The target is cytochrome c from Chitinilyticum piscinae.

Target sequence: MPRTVLTMAAIFALAACGDEESTPRKQRKPIFKDMLRQSEFIYGSVNGKDPFDPQKVAAAATALQQLAAQPWPLYAELQNPQADHANARIVQAPEEFRRKAAELQRQASALAAVTRSGNPELIRPAIGQLQQSCTSCHDQFRKRGN

Starting binder: SFSSDFSSYDDFSDFIHAAISLFGEDSRDALAELGVDLDDLDDYAEDIAESGDEEAADRLVDALFD

Structure prediction before any mutation:
Amino acid sequence: MPRTVLTMAAIFALAACGDEESTPRKQRKPIFKDMLRQSEFIYGSVNGKDPFDPQKVAAAATALQQLAAQPWPLYAELQNPQADHANARIVQAPEEFRRKAAELQRQASALAAVTRSGNPELIRPAIGQLQQSCTSCHDQFRKRGN
Amino acid sequence: SFSSDFSSYDDFSDFIHAAISLFGEDSRDALAELGVDLDDLDDYAEDIAESGDEEAADRLVDALFD
Repeated sequence: MPRTVLTMAAIFALAACGDEESTPRKQRKPIFKDMLRQSEFIYGSVNGKDPFDPQKVAAAATALQQLAAQPWPLYAELQNPQADHANARIVQAPEEFRRKAAELQRQASALAAVTRSGNPELIRPAIGQLQQSCTSCHDQFRKRGN
Repeated sequence: SFSSDFSSYDDFSDFIHAAISLFGEDSRDALAELGVDLDDLDDYAEDIAESGDEEAADRLVDALFD
């Protein structure tokens, strides 16, 4: 008897919570959060904050590379400049935004390739260049008072 | 979510500091909307991590990434 009641209650709870609204901005946030988390793990591993584990570092760089391709289709203002909550800096310079996104993806790919070497002296400059790509895009396109 | 993204409160604190370094002055405005002074952020993030308050952690992360 308790097994049947628990199953029905779980089904009803899921149905009650299944009516969600998700915006492209809400979908982008966890992608950027996860990219930063992977970036910081790699950085800490090659700068003496954490033990260096070459397999974990290579896996983190592969995950970061996959994540680096995901946010850009979720920017509605690249397709419609009048999109809700459109970023004015992106609307004014969409090709430059795309170039910064492509540069980040190139740096993530280069980092993933370098991490397969297992050599922290090669990885350290690569994660530094990736993080500089993050900063470069944010300096130009993150608006204040959003 | 917080529990699936971080293995310890030290990892959460490092993540928050990295986000602040990345966002610069924009962090100050976002934190002000939560009533948090940037100078107090270390204590605020540590309190969240020690208490395990996932809702407060999510609000802080959402503010920084907004």

Every structure and binding outcome here comes from computation, not experiment.

## Design 1: position 15

Does methionine in place of the binder's Phe15 improve affinity for the target?

Prediction: No, affinity drops. Neither version settles into a reliable pose, so contacts cannot tell us why trading a ring for a flexible chain in the first helix hurts. The starting binder remains the working design.

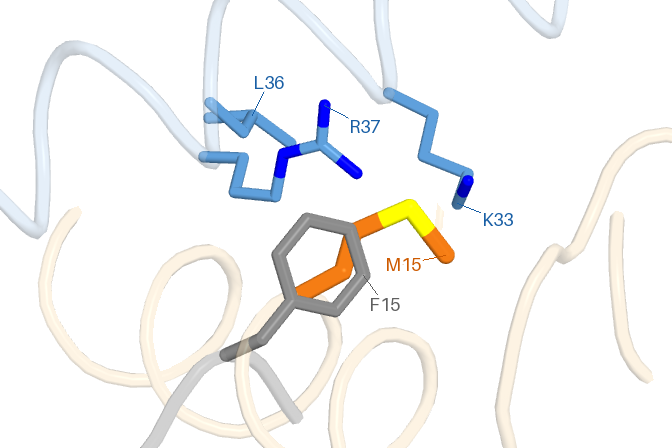
Methionine in place of Phe15 near the target's Lys33, Leu36 and Arg37, with the old side chain gray, the new one orange and target residues blue. Only one of the repeated predictions is pictured each time, with dashes for its possible hydrogen bonds; a bond that most other predictions lack is treated as absent in the text.

## Design 2: position 65

With methionine in place of Phe65, is the binder a weaker or stronger partner?

Prediction: Weaker, it appears. The fourth helix gives up an aromatic ring, but the docking is too uncertain to identify a lost contact. Phe65 stays.

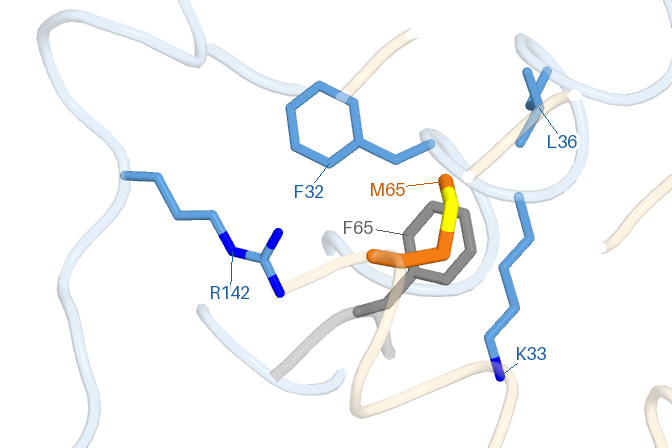
Methionine in place of Phe65, with the target's Phe32, Lys33, Leu36 and Arg142.

## Design 3: position 26

Does glutamate in place of Asp26 improve, impair or maintain binding?

Prediction: Likely maintains. This second-helix swap keeps the negative charge and adds a little reach. The pose is still unresolved, and the working design keeps aspartate.

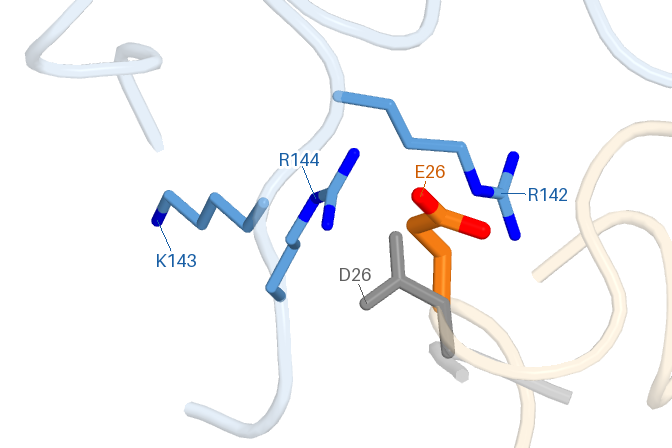
Glutamate in place of Asp26, with the target's Arg142, Lys143 and Arg144.

## Design 4: position 22

Can alanine in place of Leu22 raise affinity?

Prediction: No, affinity falls. Alanine removes most of a greasy side chain from the first helix. That could cost packing, though there is no trustworthy pose to check against. Leu22 stays.

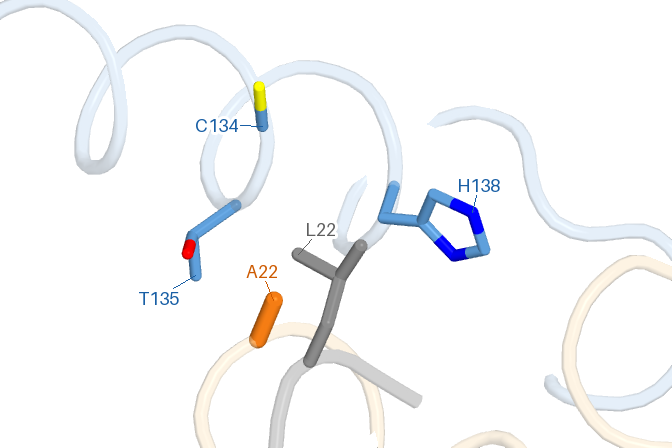
Alanine in place of Leu22, with the target's Cys134, Thr135 and His138.

## Design 5: position 15

Does leucine in place of Phe15 make a weaker or stronger partner?

Prediction: Weaker, it seems. The binder's placement remains uncertain, but leucine and methionine both trail phenylalanine, suggesting that greasiness alone is not enough here. The swap is dropped.

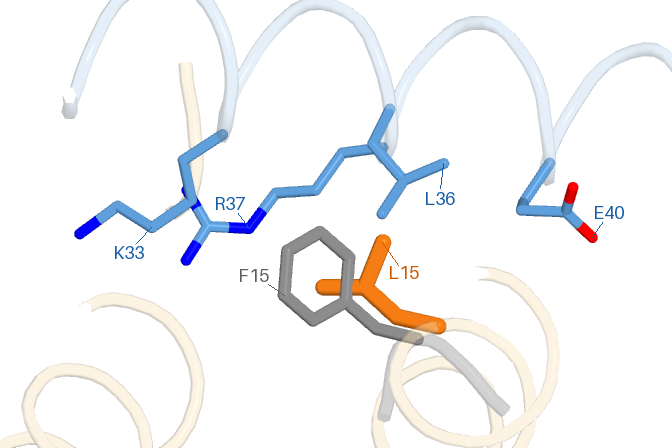
Leucine in place of Phe15, with the target's Lys33, Leu36, Arg37 and Glu40.

## Design 6: position 64

Will valine in place of Leu64 help, hurt or preserve binding?

Prediction: Likely hurts. Valine is smaller and less comfortable in a helix, so it may unsettle the fourth helix, though no dependable pose supports that guess. Leu64 stays.

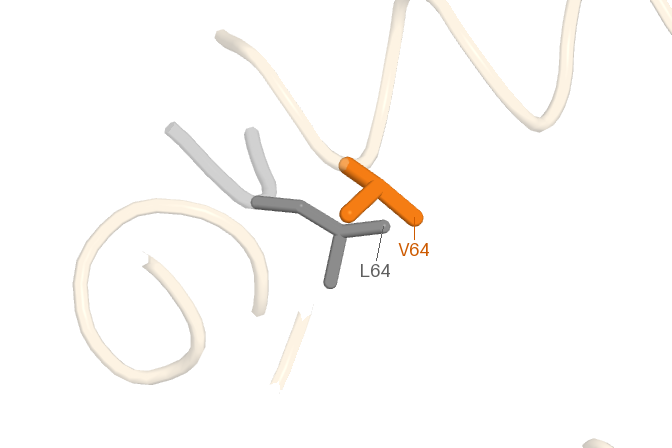
Valine in place of Leu64, with no target residue close enough to draw.

## Design 7: position 29

Does glutamate in place of the binder's Asp29 improve affinity?

Prediction: Yes, affinity improves. A credible pose emerges, with Glu29 in the second helix forming a salt bridge to the target's Arg144. With no clear earlier pose to compare, how much that charge pairing contributes is uncertain. This becomes the working design.

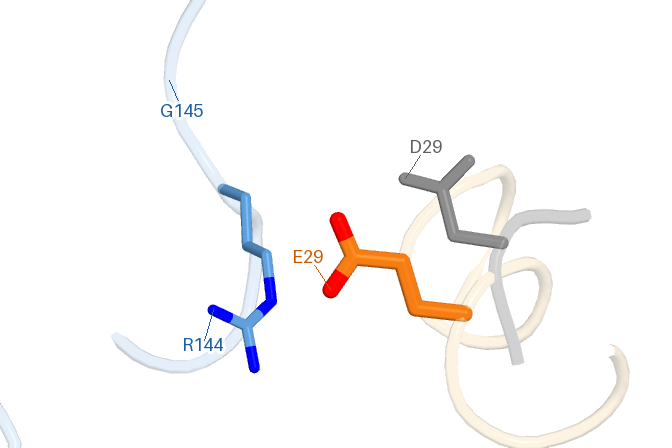
Glutamate in place of Asp29, with the target's Arg144 and Gly145.

## Design 8: position 15

With tyrosine in place of Phe15, is the binder weaker or stronger?

Prediction: Much stronger, it appears. Phenylalanine lies against the target's Lys33, Leu36 and Arg37. Tyrosine keeps the packing on Leu36 and Arg37 and hydrogen bonds to the backbone of Lys33, so its hydroxyl plausibly anchors a ring that already fits.

Elsewhere, the binder's Asp62 and Glu33 gain salt bridges to the target's Lys33 and Arg144 respectively, and its Asp26 settles against Arg144. The binder's Asp5 loses its links to Lys33 and Arg37 but escapes the like charge of the target's Asp34. Tyr15 joins the working design.

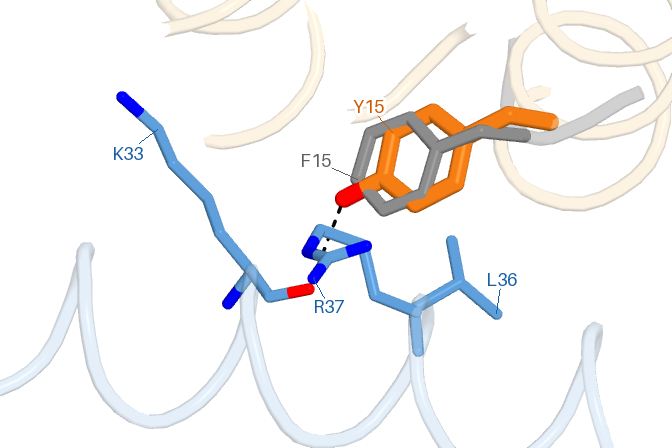
Tyrosine in place of Phe15, with the target's Lys33, Leu36 and Arg37.

## Design 9: positions 23 and 66

Do tryptophan in place of Phe23 and threonine in place of Asp66 improve, impair or maintain binding?

Prediction: Likely impair, severely. In the working design, Phe23 in the first helix rests on the target's His138 and Arg142. The terminal Asp66 forms salt bridges with the target's Arg25 and Lys29, and a backbone hydrogen bond with Gly145. The variant has no reliable pose. Added bulk, lost charge or both could be responsible, and neither swap is kept.

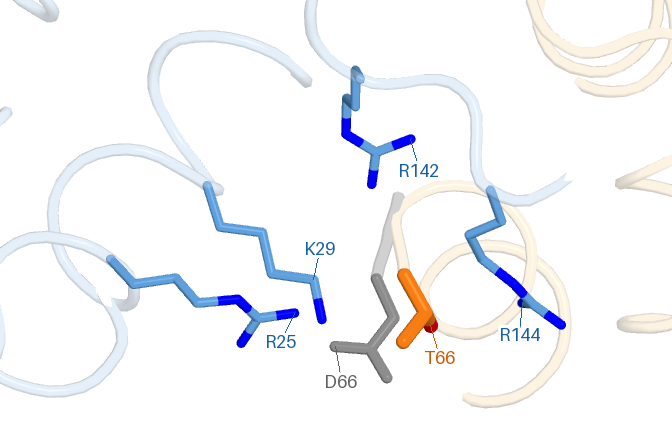
Threonine in place of Asp66, with the target's Arg25, Lys29, Arg142 and Arg144.

## Design 10: position 2

Does tyrosine in place of Phe2 raise affinity?

Prediction: No, affinity drops. Phe2, in the binder's opening loop, has no consistent target contact at this stage, while tyrosine packs against the target's Lys33 and hydrogen bonds to Asp34. Those new contacts do not explain the decline. Phe2 stays.

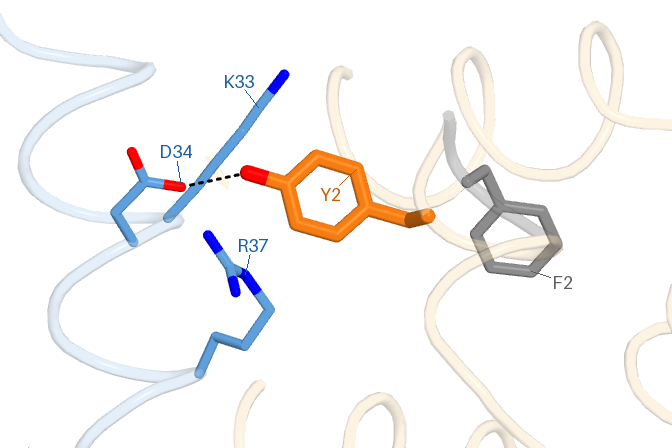
Tyrosine in place of Phe2, with the target's Lys33, Asp34 and Arg37.

## Design 11: position 62

Does lysine in place of Asp62 make a weaker or stronger partner?

Prediction: Far weaker, it appears. From the fourth helix, Asp62 makes a salt bridge to the target's Lys33 and a backbone hydrogen bond to Lys29. With lysine, the pose becomes unreliable, probably because a positive charge now faces positive neighbors. Asp62 stays.

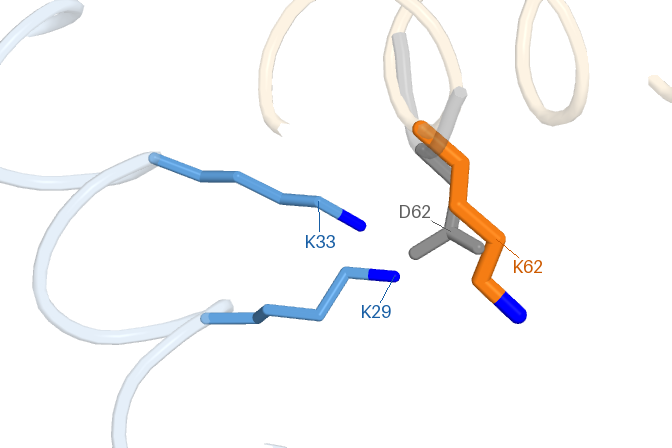
Lysine in place of Asp62, laid onto the earlier design's pose, with the target's Lys29 and Lys33.

## Design 12: positions 29 and 45

Will isoleucine in place of Glu29 and leucine in place of Ala45 help, hurt or preserve binding?

Prediction: Likely help. Glu29 by now packs against the target's Arg144, whereas isoleucine only grazes it. Position 45, in the third helix, makes no lasting target contact either way. The contacts do not account for the gain, and neither swap can be credited alone, but position 29 seems not to need an acid. Both enter the working design.

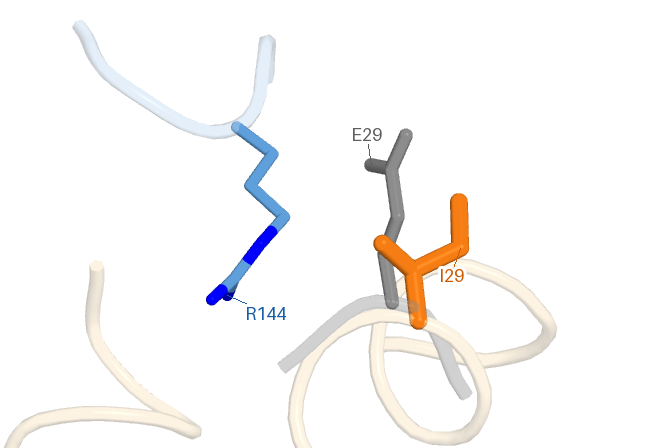
Isoleucine in place of Glu29, with the target's Arg144.

## Design 13: position 10

Does serine in place of Asp10 improve affinity?

Prediction: Yes, affinity improves. Both residues, in the first helix, only brush the target's Lys49, so direct contacts offer no explanation. Removing a charge beside the binder's Asp11 and Asp14 might ease local repulsion. Ser10 is carried forward.

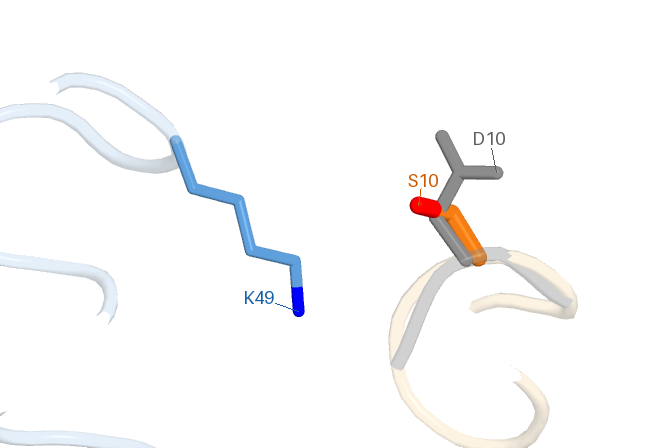
Serine in place of Asp10, with the target's Lys49.

## Design 14: position 2

With asparagine in place of Phe2, is the binder weaker or stronger?

Prediction: Weaker, it seems. In the current working design, Phe2 lies across the target's Lys33, Asp34 and Arg37, while asparagine holds no persistent contact. Since tyrosine also fares worse, this spot may prefer a purely nonpolar ring. Phe2 stays.

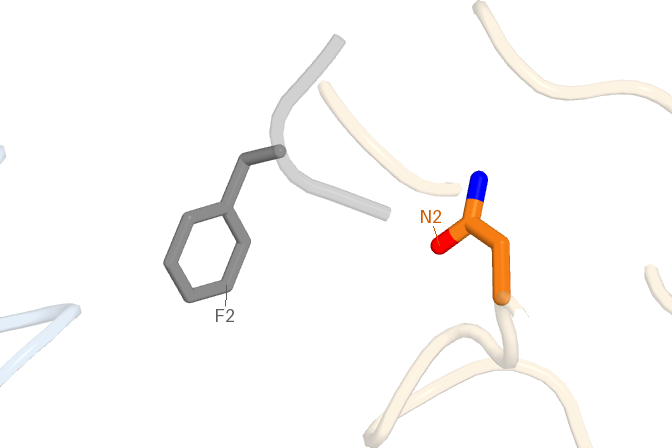
Asparagine in place of Phe2, with the old binder laid onto the new pose and no target residue close enough to draw.

## Design 15: positions 23 and 66

Do glutamate in place of Phe23 and glutamine in place of Asp66 improve, impair or maintain binding?

Prediction: Likely impair, by a wide margin. Glu23 trades the ring's packing on the target's His138 and Arg142 for a salt bridge to Arg142. Gln66 keeps a backbone hydrogen bond to Arg142 but loses aspartate's salt bridges to Arg25, Lys29 and Arg144, and its bond to Gly145.

The binder's Phe2 and Asp5 also lose contacts around the target's Arg37, while its Asp26 gains a hydrogen bond to Arg144's backbone. The new pairings apparently cannot cover the losses, though the swaps' effects cannot be separated. Both are dropped.

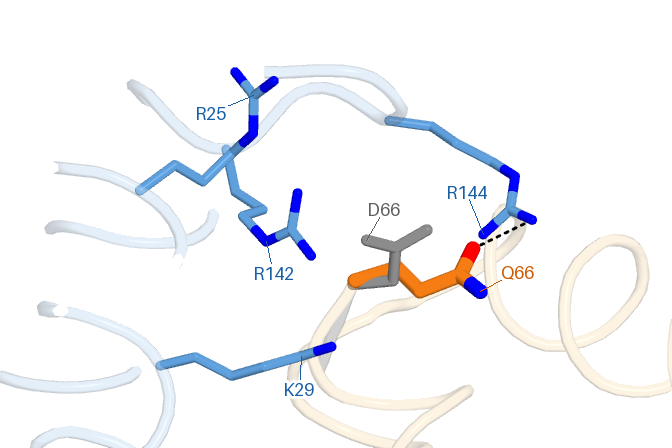
Glutamine in place of Asp66, with the target's Arg25, Lys29, Arg142 and Arg144.

## Design 16: positions 15 and 66

Can histidine in place of Tyr15 and methionine in place of Asp66 raise affinity?

Prediction: No, affinity drops sharply. His15 packs on the target's Lys33 but lacks tyrosine's backbone hydrogen bond and its hold on Leu36 and Arg37. Met66 abandons aspartate's polar network and leans on the target's Phe141.

The pose shifts, with the binder's Asp5, Phe6 and Asp11 gaining contacts to Lys33 as Phe2 and Asp5 release Arg37. Either swap may have removed an anchor, and neither is kept.

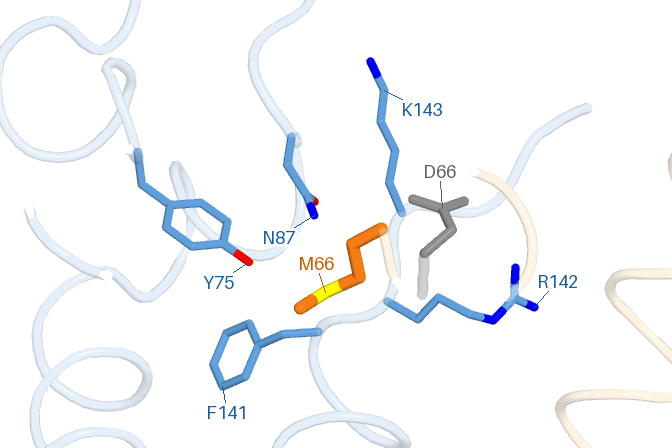
Methionine in place of Asp66, with the old binder laid onto the new pose and the target's Tyr75, Asn87, Phe141, Arg142 and Lys143.

## What the target wants

The best binder overall is design 13, with Ser10, Tyr15, Ile29 and Leu45. It has a confidently modelled interface and is predicted to bind far better than the start.

Final binder: SFSSDFSSYSDFSDYIHAAISLFGEDSRIALAELGVDLDDLDDYLEDIAESGDEEAADRLVDALFD

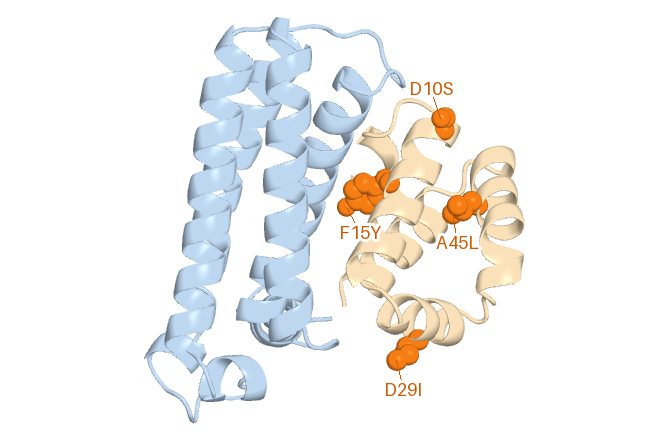
The final complex, with the target pale blue, the binder pale orange and side chains that differ from the start as orange spheres.

The predictions favor acids facing the target's lysines and arginines. The binder's Asp62 pairs with Lys29 and Lys33, and its Asp66 with Arg25, Lys29 and Arg144. In support, the binder's Asp5 meets Arg37, Asp11 and Asp14 meet Lys49, Asp26 meets Arg142, and Glu33 meets Arg144. Acids seem dispensable at the marginal positions 10 and 29.

They also favor rings and nonpolar packing among those charges. Position 15 does best with tyrosine, which covers the target's Leu36 and Arg37 while bonding to Lys33's backbone. The binder's Phe65 packs against Lys29, Phe32, Lys33 and Leu36, its Leu22 against Cys134 and His138, its Phe23 against His138 and Arg142, and its Phe2 against Lys33, Asp34 and Arg37.

The predictions argue against a positive charge at binder position 62, nonaromatic replacements at 15 or 65, smaller side chains at 22 or 64, and added polarity at 2. Replacing Phe23 or Asp66 also looks risky, although both were changed only in paired swaps.